# Fitting an antibody to a RelE/StbE family toxin

A surface that mixes greasy and charged side chains asks a binder to do two things at once: cover the hydrophobic ones, and give the charges beside them either a partner or room for water. The site considered here, on an addiction module toxin of the RelE/StbE family from the Terrabacteria group, poses that problem. Its helices carry leucine, isoleucine and valine among acidic and basic residues.

Target sequence: MHKLRINPMATEDLIEIRDYIMKELENPTAAVNVVRKIIESYEQLKEFPMLGVDLSTKVNVQTDFRYLVSGSYIVFYQADNESVSIYRILYARRDYLKILFPNEVDID

Starting antibody Fv: VH: QVQLQESGAGLVKPSETLSLTCGVAGGSIRLYAWSWIRQPPGKGLEWIGEITLLLPPSYNPSLKSRVTISVDTSKSQFSLKLSSVTAADTAVYYCARLPSPYFYYDDNAYWGQGTLVTVSS VL: DIQMTQSPSILSASVGDRVTITCRASQSVGIYVAWYQQKPGKAPTLVIYDADSLASGVPSRFSGTESGTEFTLTISSLQPDDFATYYCQQYKLGSSTFGQGTKLEIK

Folding the sequences together gives this model.
Amino acid sequence: MHKLRINPMATEDLIEIRDYIMKELENPTAAVNVVRKIIESYEQLKEFPMLGVDLSTKVNVQTDFRYLVSGSYIVFYQADNESVSIYRILYARRDYLKILFPNEVDID
Amino acid sequence: QVQLQESGAGLVKPSETLSLTCGVAGGSIRLYAWSWIRQPPGKGLEWIGEITLLLPPSYNPSLKSRVTISVDTSKSQFSLKLSSVTAADTAVYYCARLPSPYFYYDDNAYWGQGTLVTVSS
Amino acid sequence: DIQMTQSPSILSASVGDRVTITCRASQSVGIYVAWYQQKPGKAPTLVIYDADSLASGVPSRFSGTESGTEFTLTISSLQPDDFATYYCQQYKLGSSTFGQGTKLEIK
């Protein structure tokens, strides 16, 4: 199995998702359930690190990011032979390419 | 660089509630799992439970009915309450940041110094 | 409920010896096992995490291995500073359990 590491930025992303659902949508039960589903989706990467889609096939920049979709959220990660690193967890309707590649001008 | 410090009463009467607080310095309390562990004099380590900001706390099944762990992010503290104590609860109590499968991005662990809590009449 | 059975309870050895401590999980815990060193009157310190990863600042004479539900801590050439009590810990999601400990004593 691969070692799973959660980047601090991704942990902050999960907190923001939970806070939004809990506070702005006033639904604490859904907040916990959504967070659990996201965690469960990337837990699979310990056994299947290549389960996600290679992001380089979808964008015009060189990257080794992969991604999984969990409901309305996208989990961006990197994998090598020993480990999986969860980099960001972002709402699918955000301009996440701008967040991931802030120095790139012409990203689809 | 992360430093943890336990505080609270060192003597608790039987049937009352043991209450401890752990102050966290040198790092973000928001991003990790935070644990309580105890060690009765001359005996081994016993995990009490852990808390994160994201999910409900996890507790040792043998203590679950008596234990509450909570976090106060504004004070950078997390706390332990253990109700209905007996002499069997006499131990050194540690707070710690330990390895976790989902909330760990470091190759270190951090422990407080430990505080002895004695349950006695 | 996952139990960690640690052996031996006491291990006597001399400086320079190769020593091995074993911990057996009652069910699969994946790689989620850590090893701690504890000296009298002090808090434990992390030696190994994720079965075989060396904690920061720990000498390379310490190593960990995993085979199914059996986990080992090995010290390749025992030094005076290594006499202590050692604990394994499983931390698979939803619970955690320490082994009973192994006291490593000078022969």
């Amino acid at each position: 199995m691969h070692k799973l590491r959660i980047n601090p930025m991704a942990t902050e992303d999960l907190i923001e998702i939970r806070d939004y659902i809990m506070k702005e949508l006033e639904n604490p039960t859904a907040a916990v359930n959504v967070v659990r589903k996201i965690i469960e989706s990337y837990e699979q990467l310990k056994e299947f690190p290549m389960l996600g889609v290679d992001l380089s096939t979808k964008v015009n920049v060189q990257t080794d990011f992969r991604y999984l979709v969990s409901g309305s959220y996208i989990v961006f990660y990197q994998a090598d032979n020993e480990s999986v690193s969860i980099y960001r967890i972002l709402y699918a309707r955000r301009d996440y390419l701008k967040i991931l590649f802030p120095n790139e001008v012409d990203i689809d | 660089q992360v430093q943890l410090q336990e505080s609270g009463a060192g003597l608790v009467k039987p049937s009352e509630t043991l209450s401890l607080t752990c102050g966290v310095a040198g790092g973000s309390i928001r991003l990790y799992a935070w644990s309580w562990i105890r060690q009765p004099p001359g005996k081994g380590l016993e995990w009490i439970g852990e808390i994160t900001l994201l999910l409900p706390p996890s507790y040792n099944p043998s203590l679950k009915s008596r234990v509450t762990i909570s976090v106060d992010t504004s004070k950078s503290q997390f706390s332990l309450k253990l109700s209905s104590v007996t002499a069997a609860d006499t131990a050194v109590y540690y707070c710690a940041r330990l390895p976790s499968p989902y909330f760990y991005y470091d190759d270190n662990a951090y422990w407080g110094q430990g505080t002895l809590v004695t349950v006695s009449s | 409920d996952i139990q960690m059975t640690q052996s031996p309870s006491i291990l006597s050895a001399s400086v320079g010896d190769r020593v091995t401590i074993t911990c057996r999980a009652s069910q699969s815990v994946g790689i989620y096992v850590a090893w701690y060193q504890q000296k009298p009157g002090k808090a434990p310190t992390l030696v190994i995490y994720d079965a075989d990863s060396l904690a920061s600042g720990v000498p390379s004479r310490f190593s960990g291995t995993e085979s199914g539900t059996e986990f080992t801590l090995t010290i390749s050439s025992l030094q005076p500073d290594d006499f202590a009590t050692y604990y394994c810990q499983q931390y698979k999601l939803g619970s955690s359990t320490f082994g009973q400990g192994t006291k490593l004593e000078i022969k």

Binder residues are marked HC (heavy chain) or LC (light chain) and numbered sequentially along each chain, not by an antibody convention. Each candidate was a single edit to the best design so far. All structures and changes in binding were computed, and none was measured in a laboratory.

## 1. LC Tyr49Leu

Predicted binding was essentially unchanged by LC Tyr49Leu. This framework tyrosine only grazed target Arg5, and leucine made no lasting contact, so there seemed to be little at stake. The tyrosine stayed.

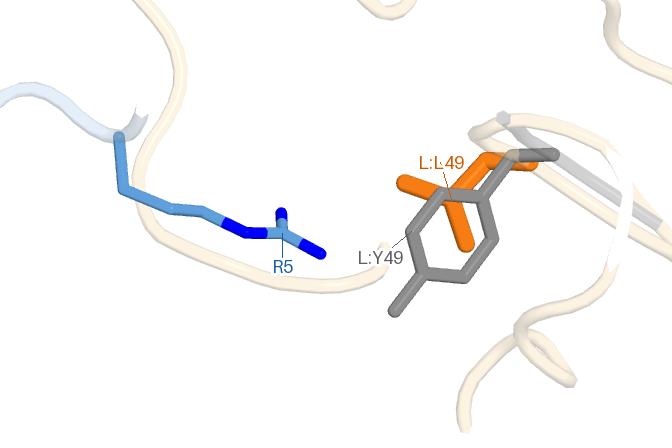
LC Tyr49Leu near target Arg5, with the old side chain in gray, the new one in orange and the target in blue. In every panel, a dashed line is a polar contact in that particular model; the text counts only contacts that most of the models share.

## 2. HC Arg30Val

HC Arg30Val caused a large predicted loss and was discarded. In CDR-H1, the arginine had formed a salt bridge with target Glu12 and rested against target Ile15. A short, neutral valine cannot supply that charge pair, which may explain the loss, but the candidate's placement on the target was too uncertain to read new contacts.

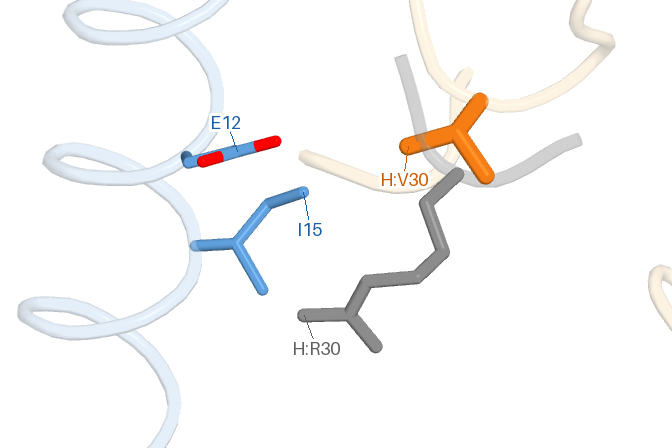
HC Arg30Val with target Glu12 and Ile15.

## 3. HC Leu53Gln

With HC Leu53Gln, predicted affinity held level, and the edit was not kept. Glutamine preserved this CDR-H2 position's contact with target Ile15, although a backbone hydrogen bond to target Arg18 disappeared. A fully hydrophobic side chain was apparently unnecessary here.

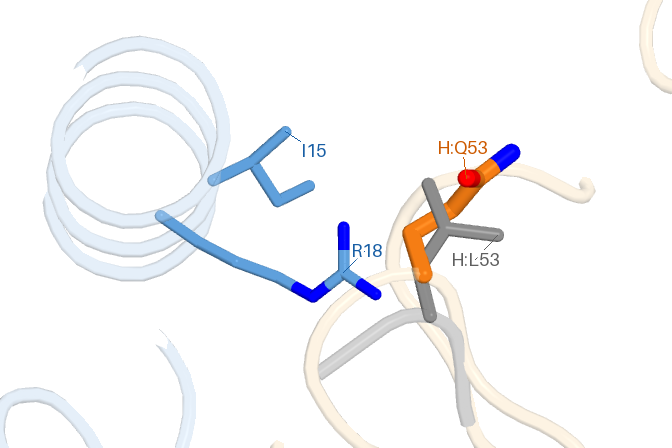
HC Leu53Gln beside target Ile15 and Arg18.

## 4. HC Pro56Glu

HC Pro56Glu made no real difference to predicted binding. The CDR-H2 proline had lain against target Val32, whereas glutamate only brushed target Val32 and Arg36. An opposite charge was nearby, but no salt bridge formed, and the starting design remained the best design so far.

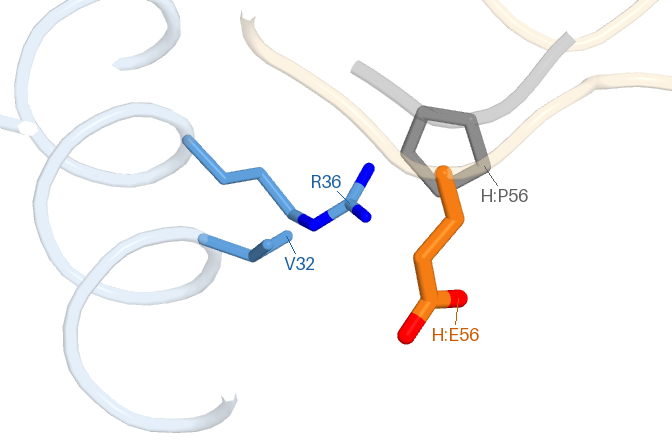
HC Pro56Glu with target Val32 and Arg36.

## 5. LC Tyr32Asp

LC Tyr32Asp brought a large predicted gain and was carried forward. The CDR-L1 tyrosine had touched target Lys46 and hydrogen-bonded to it, and aspartate made a salt bridge instead. The new carboxylate also sat close to the like charge of target Glu43, but pairing with the lysine probably outweighed that repulsion.

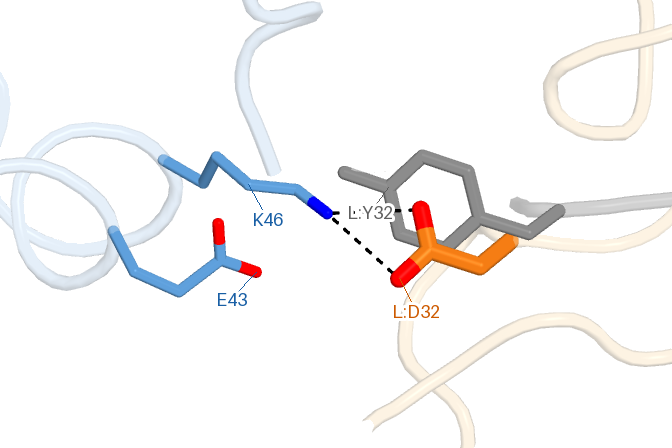
LC Tyr32Asp near target Glu43 and Lys46.

## 6. HC Tyr102Ser

Predicted affinity was higher with HC Tyr102Ser, which joined LC Asp32 in the best design so far. Just before the edit, this CDR-H3 tyrosine contacted target Ile39 and had a backbone hydrogen bond to target Tyr42. Serine retained that bond and added one to target Glu43, while HC Phe103 took over the contact with target Ile39. The smaller residue may have helped by securing a polar partner while its neighbor covered the hydrophobic one.

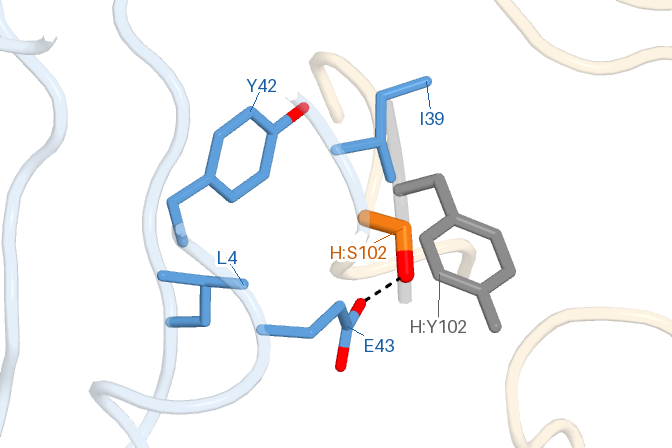
HC Tyr102Ser among target Leu4, Ile39, Tyr42 and Glu43.

## 7. HC Tyr105Phe

HC Tyr105Phe left predicted binding where it was and was not adopted. Neither ring engaged the target consistently from this CDR-H3 position, so the hydroxyl had no evident role there. HC Ser102 settled against target Glu43 without apparent benefit.

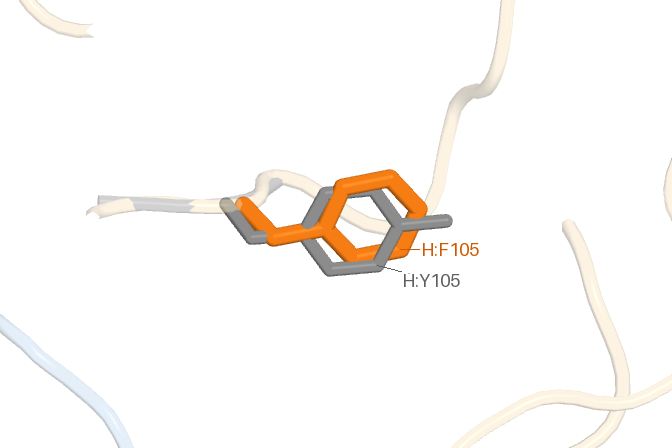
HC Tyr105Phe, with no target residue near enough to show.

## 8. HC Arg30Tyr

Predicted binding was much weaker with HC Arg30Tyr, so arginine stayed. The modelled complex was too unreliable to show what replaced the contacts with target Glu12 and Ile15. Since both small valine and bulky tyrosine fared badly, arginine's charge or flexible reach probably mattered more than its size.

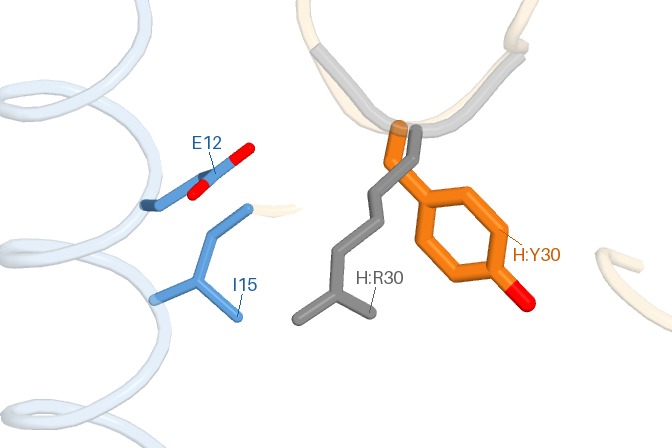
HC Arg30Tyr beside target Glu12 and Ile15.

## 9. LC Ile31Tyr

LC Ile31Tyr gave neither a predicted gain nor a loss and was set aside. The CDR-L1 isoleucine had touched target Lys3, and tyrosine extended over target Met1 and His2 as well. LC Asp50 also gained a backbone hydrogen bond to target Lys3, and LC Leu93 met target Glu43. The contacts do not explain why this wider footprint earned nothing.

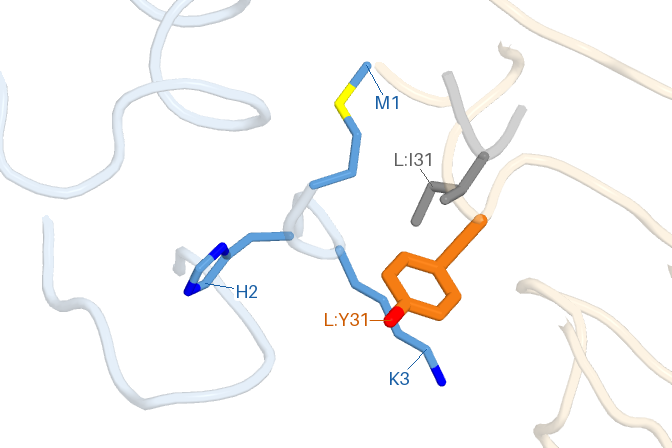
LC Ile31Tyr with target Met1, His2 and Lys3.

## 10. HC Tyr104Leu

Predicted affinity stayed about the same after HC Tyr104Leu. Both side chains leaned on target Pro8 from CDR-H3, suggesting that this contact needed no aromatic ring. Tyrosine was retained.

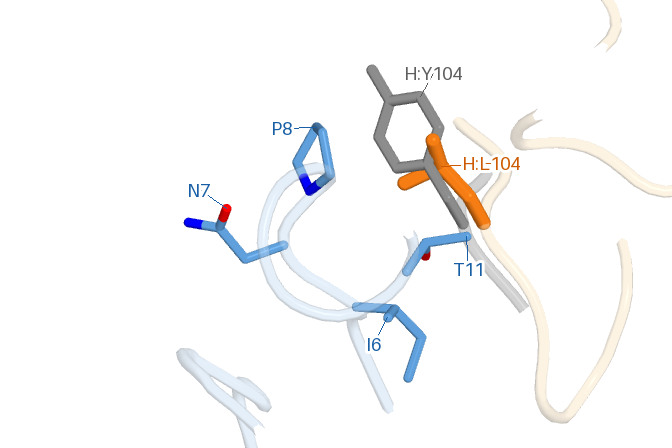
HC Tyr104Leu near target Ile6, Asn7, Pro8 and Thr11.

## 11. HC Ser102Asp

HC Ser102Asp lowered predicted affinity and was dropped. The backbone hydrogen bond to target Tyr42 survived, but serine's hydrogen bond to target Glu43 gave way to two neighboring negative charges. Repulsion is the likely cause: unlike LC Asp32, this aspartate had no salt bridge to compensate.

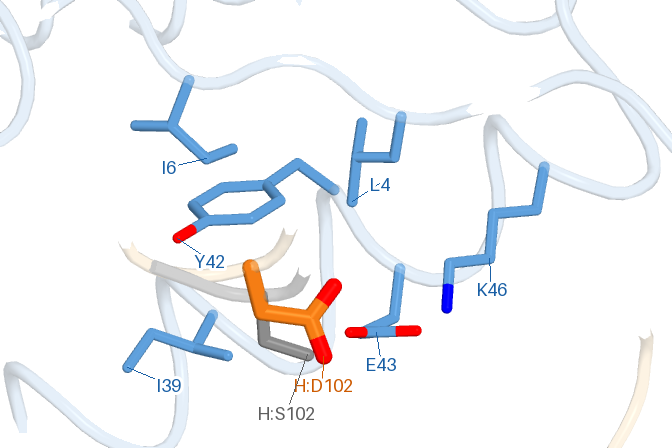
HC Ser102Asp with target residues including Tyr42, Glu43 and Lys46.

## 12. HC Pro101Ile

A predicted loss followed HC Pro101Ile, and proline stayed. It had only skimmed target Leu4 and Ile6. Isoleucine reached target Glu43, but HC Ser102 lost its hydrogen bond to that residue and HC Phe103 lost touch with target Ile39. Proline restricts the backbone, so it may have been holding its CDR-H3 neighbors in place.

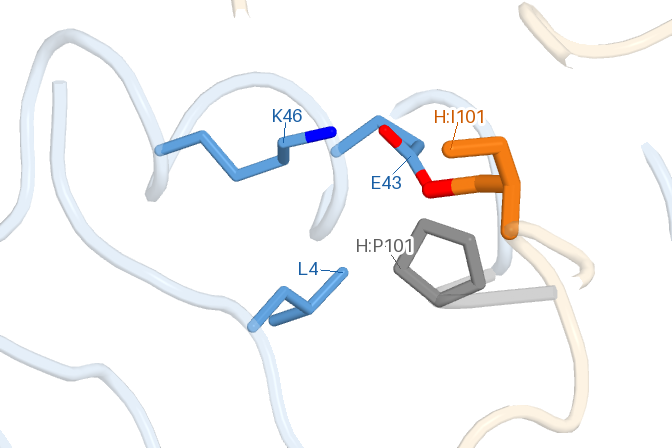
HC Pro101Ile near target Leu4, Glu43 and Lys46.

## 13. HC Ser100Arg

HC Ser100Arg made predicted binding stronger, and this candidate became the best design so far. Neither residue had a persistent target contact, but the surrounding CDR-H3 contacts shifted. HC Phe103 gained a backbone hydrogen bond to target Thr11, HC Tyr105 met target Arg5, and HC Tyr104 left target Pro8. The benefit was probably indirect, perhaps through the shape of the loop.

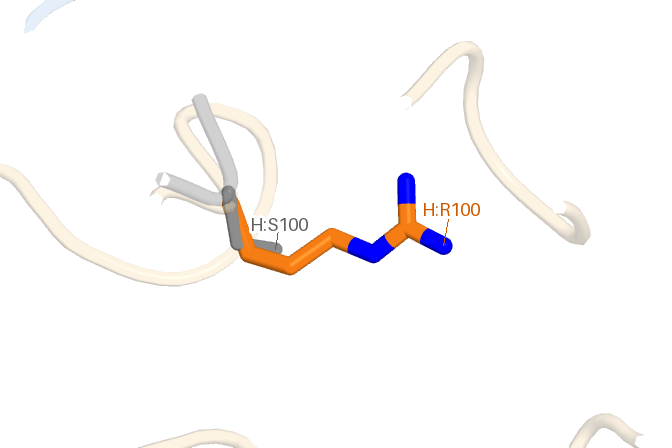
HC Ser100Arg, with no target residue close enough to appear.

## 14. HC Leu55Asp

Predicted affinity was far lower with HC Leu55Asp, which was rejected. The CDR-H2 leucine had nestled against target Arg36 and Ile39, while aspartate found no stable partner, not even the arginine. The recently gained CDR-H3 contacts with target Thr11 and Arg5 also vanished, and HC Tyr104 returned to target Pro8. A carboxylate is costly to remove from water and probably could not replace leucine's nonpolar surface.

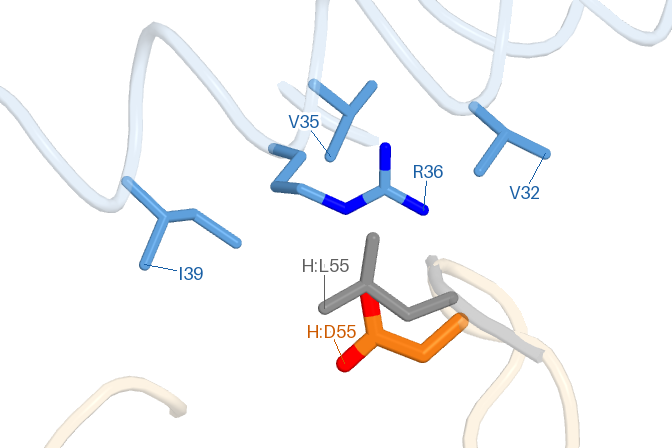
HC Leu55Asp with target Val32, Val35, Arg36 and Ile39.

## 15. HC Leu55Phe

HC Leu55Phe had little effect on predicted binding, so leucine remained. The ring kept the contacts with target Arg36 and Ile39 and added target Val32 and Val35. Elsewhere, LC Ile31 reached target Met1 and HC Arg30 parted from target Ile15. Read alongside the aspartate result, this suggests that the position needed hydrophobic character but did not reward extra bulk.

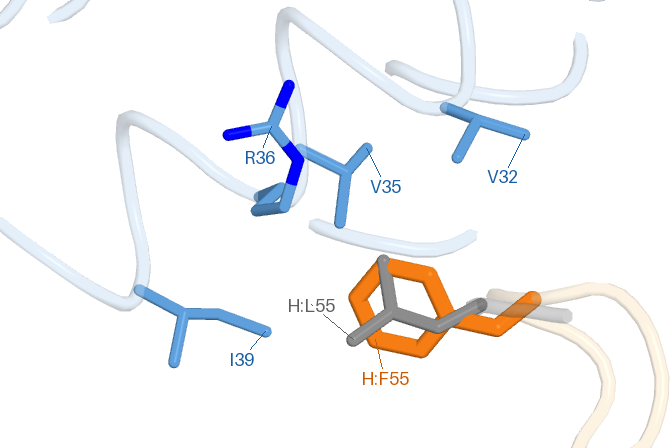
HC Leu55Phe with target Val32, Val35, Arg36 and Ile39.

## 16. HC Tyr105Gln

Predicted affinity hardly moved with HC Tyr105Gln, and the edit was left behind. Glutamine lay against target Arg5 as tyrosine now did, so the contact did not seem to depend on a ring.

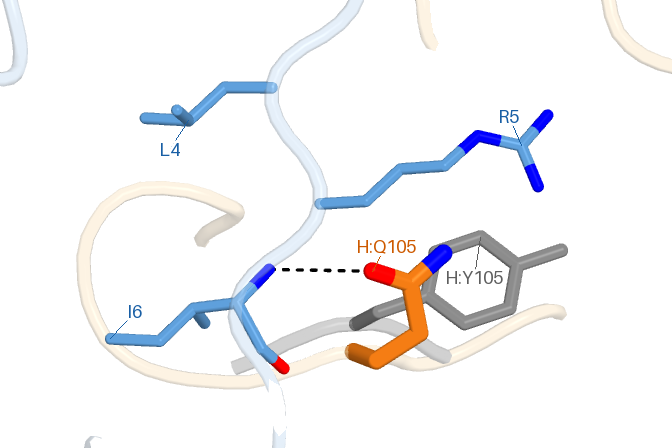
HC Tyr105Gln beside target Leu4, Arg5 and Ile6.

## 17. HC Ser102Asn

HC Ser102Asn roughly matched the best design so far in predicted binding and did not replace it. Asparagine kept the hydrogen bonds to target Tyr42 and Glu43, while LC Ile31 picked up target Met1 and HC Leu55 lost target Ile39. Serine and asparagine side chains can both donate a hydrogen bond to glutamate, which plausibly separates them from aspartate.

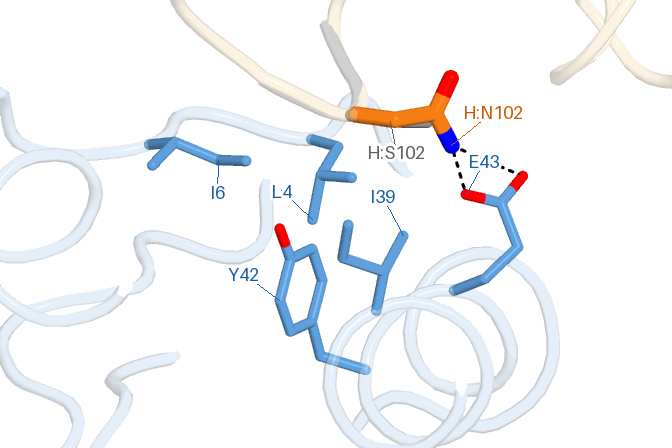
HC Ser102Asn with target residues including Ile39, Tyr42 and Glu43.

## 18. LC Asp52Asn

LC Asp52Asn was neutral for predicted affinity and was not kept. In CDR-L2, a salt bridge with target Lys3 became a hydrogen bond. A polar partner may have sufficed because LC Asp50 and LC Ser53 also attended that lysine.

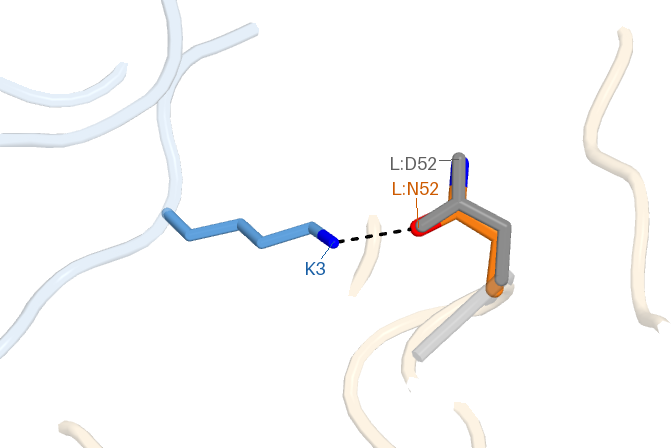
LC Asp52Asn next to target Lys3.

## The final design

The best design overall was candidate 13, combining LC Tyr32Asp, HC Tyr102Ser and HC Ser100Arg. Its predicted binding was far stronger than the starting design's, and its interface was modelled with confidence.

Final sequence: VH: QVQLQESGAGLVKPSETLSLTCGVAGGSIRLYAWSWIRQPPGKGLEWIGEITLLLPPSYNPSLKSRVTISVDTSKSQFSLKLSSVTAADTAVYYCARLPRPSFYYDDNAYWGQGTLVTVSS VL: DIQMTQSPSILSASVGDRVTITCRASQSVGIDVAWYQQKPGKAPTLVIYDADSLASGVPSRFSGTESGTEFTLTISSLQPDDFATYYCQQYKLGSSTFGQGTKLEIK

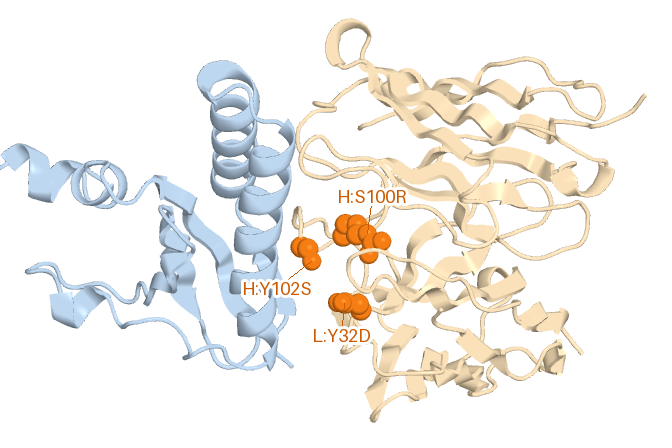
The final complex, with the target in pale blue, the binder in pale orange and the side chains changed from the start as orange spheres.

## What this target wants from a binder

The predictions favored hydrophobic cover for the target's helical surface. HC Leu54 met target Leu14, Ile15 and Val35, while HC Leu55 and HC Phe103 shared target Ile39. Of these, only HC position 55 was varied, and leucine or phenylalanine suited it.

Among the charged residues, they favored aspartate at LC position 32 opposite target Lys46, and a small, neutral hydrogen-bond donor at HC position 102 opposite target Glu43. Target Lys3 accepted aspartate or asparagine at LC position 52. Arginine was strongly preferred at HC position 30, although its early salt bridge to target Glu12 was not among the final contacts. HC Arg100 and HC Pro101 appeared to help indirectly, by organizing CDR-H3.

The changes to avoid, by these predictions, were aspartate at HC position 55 or 102, valine or tyrosine in place of HC Arg30, and isoleucine in place of HC Pro101. Larger rings that simply touched more of the target brought no predicted gain.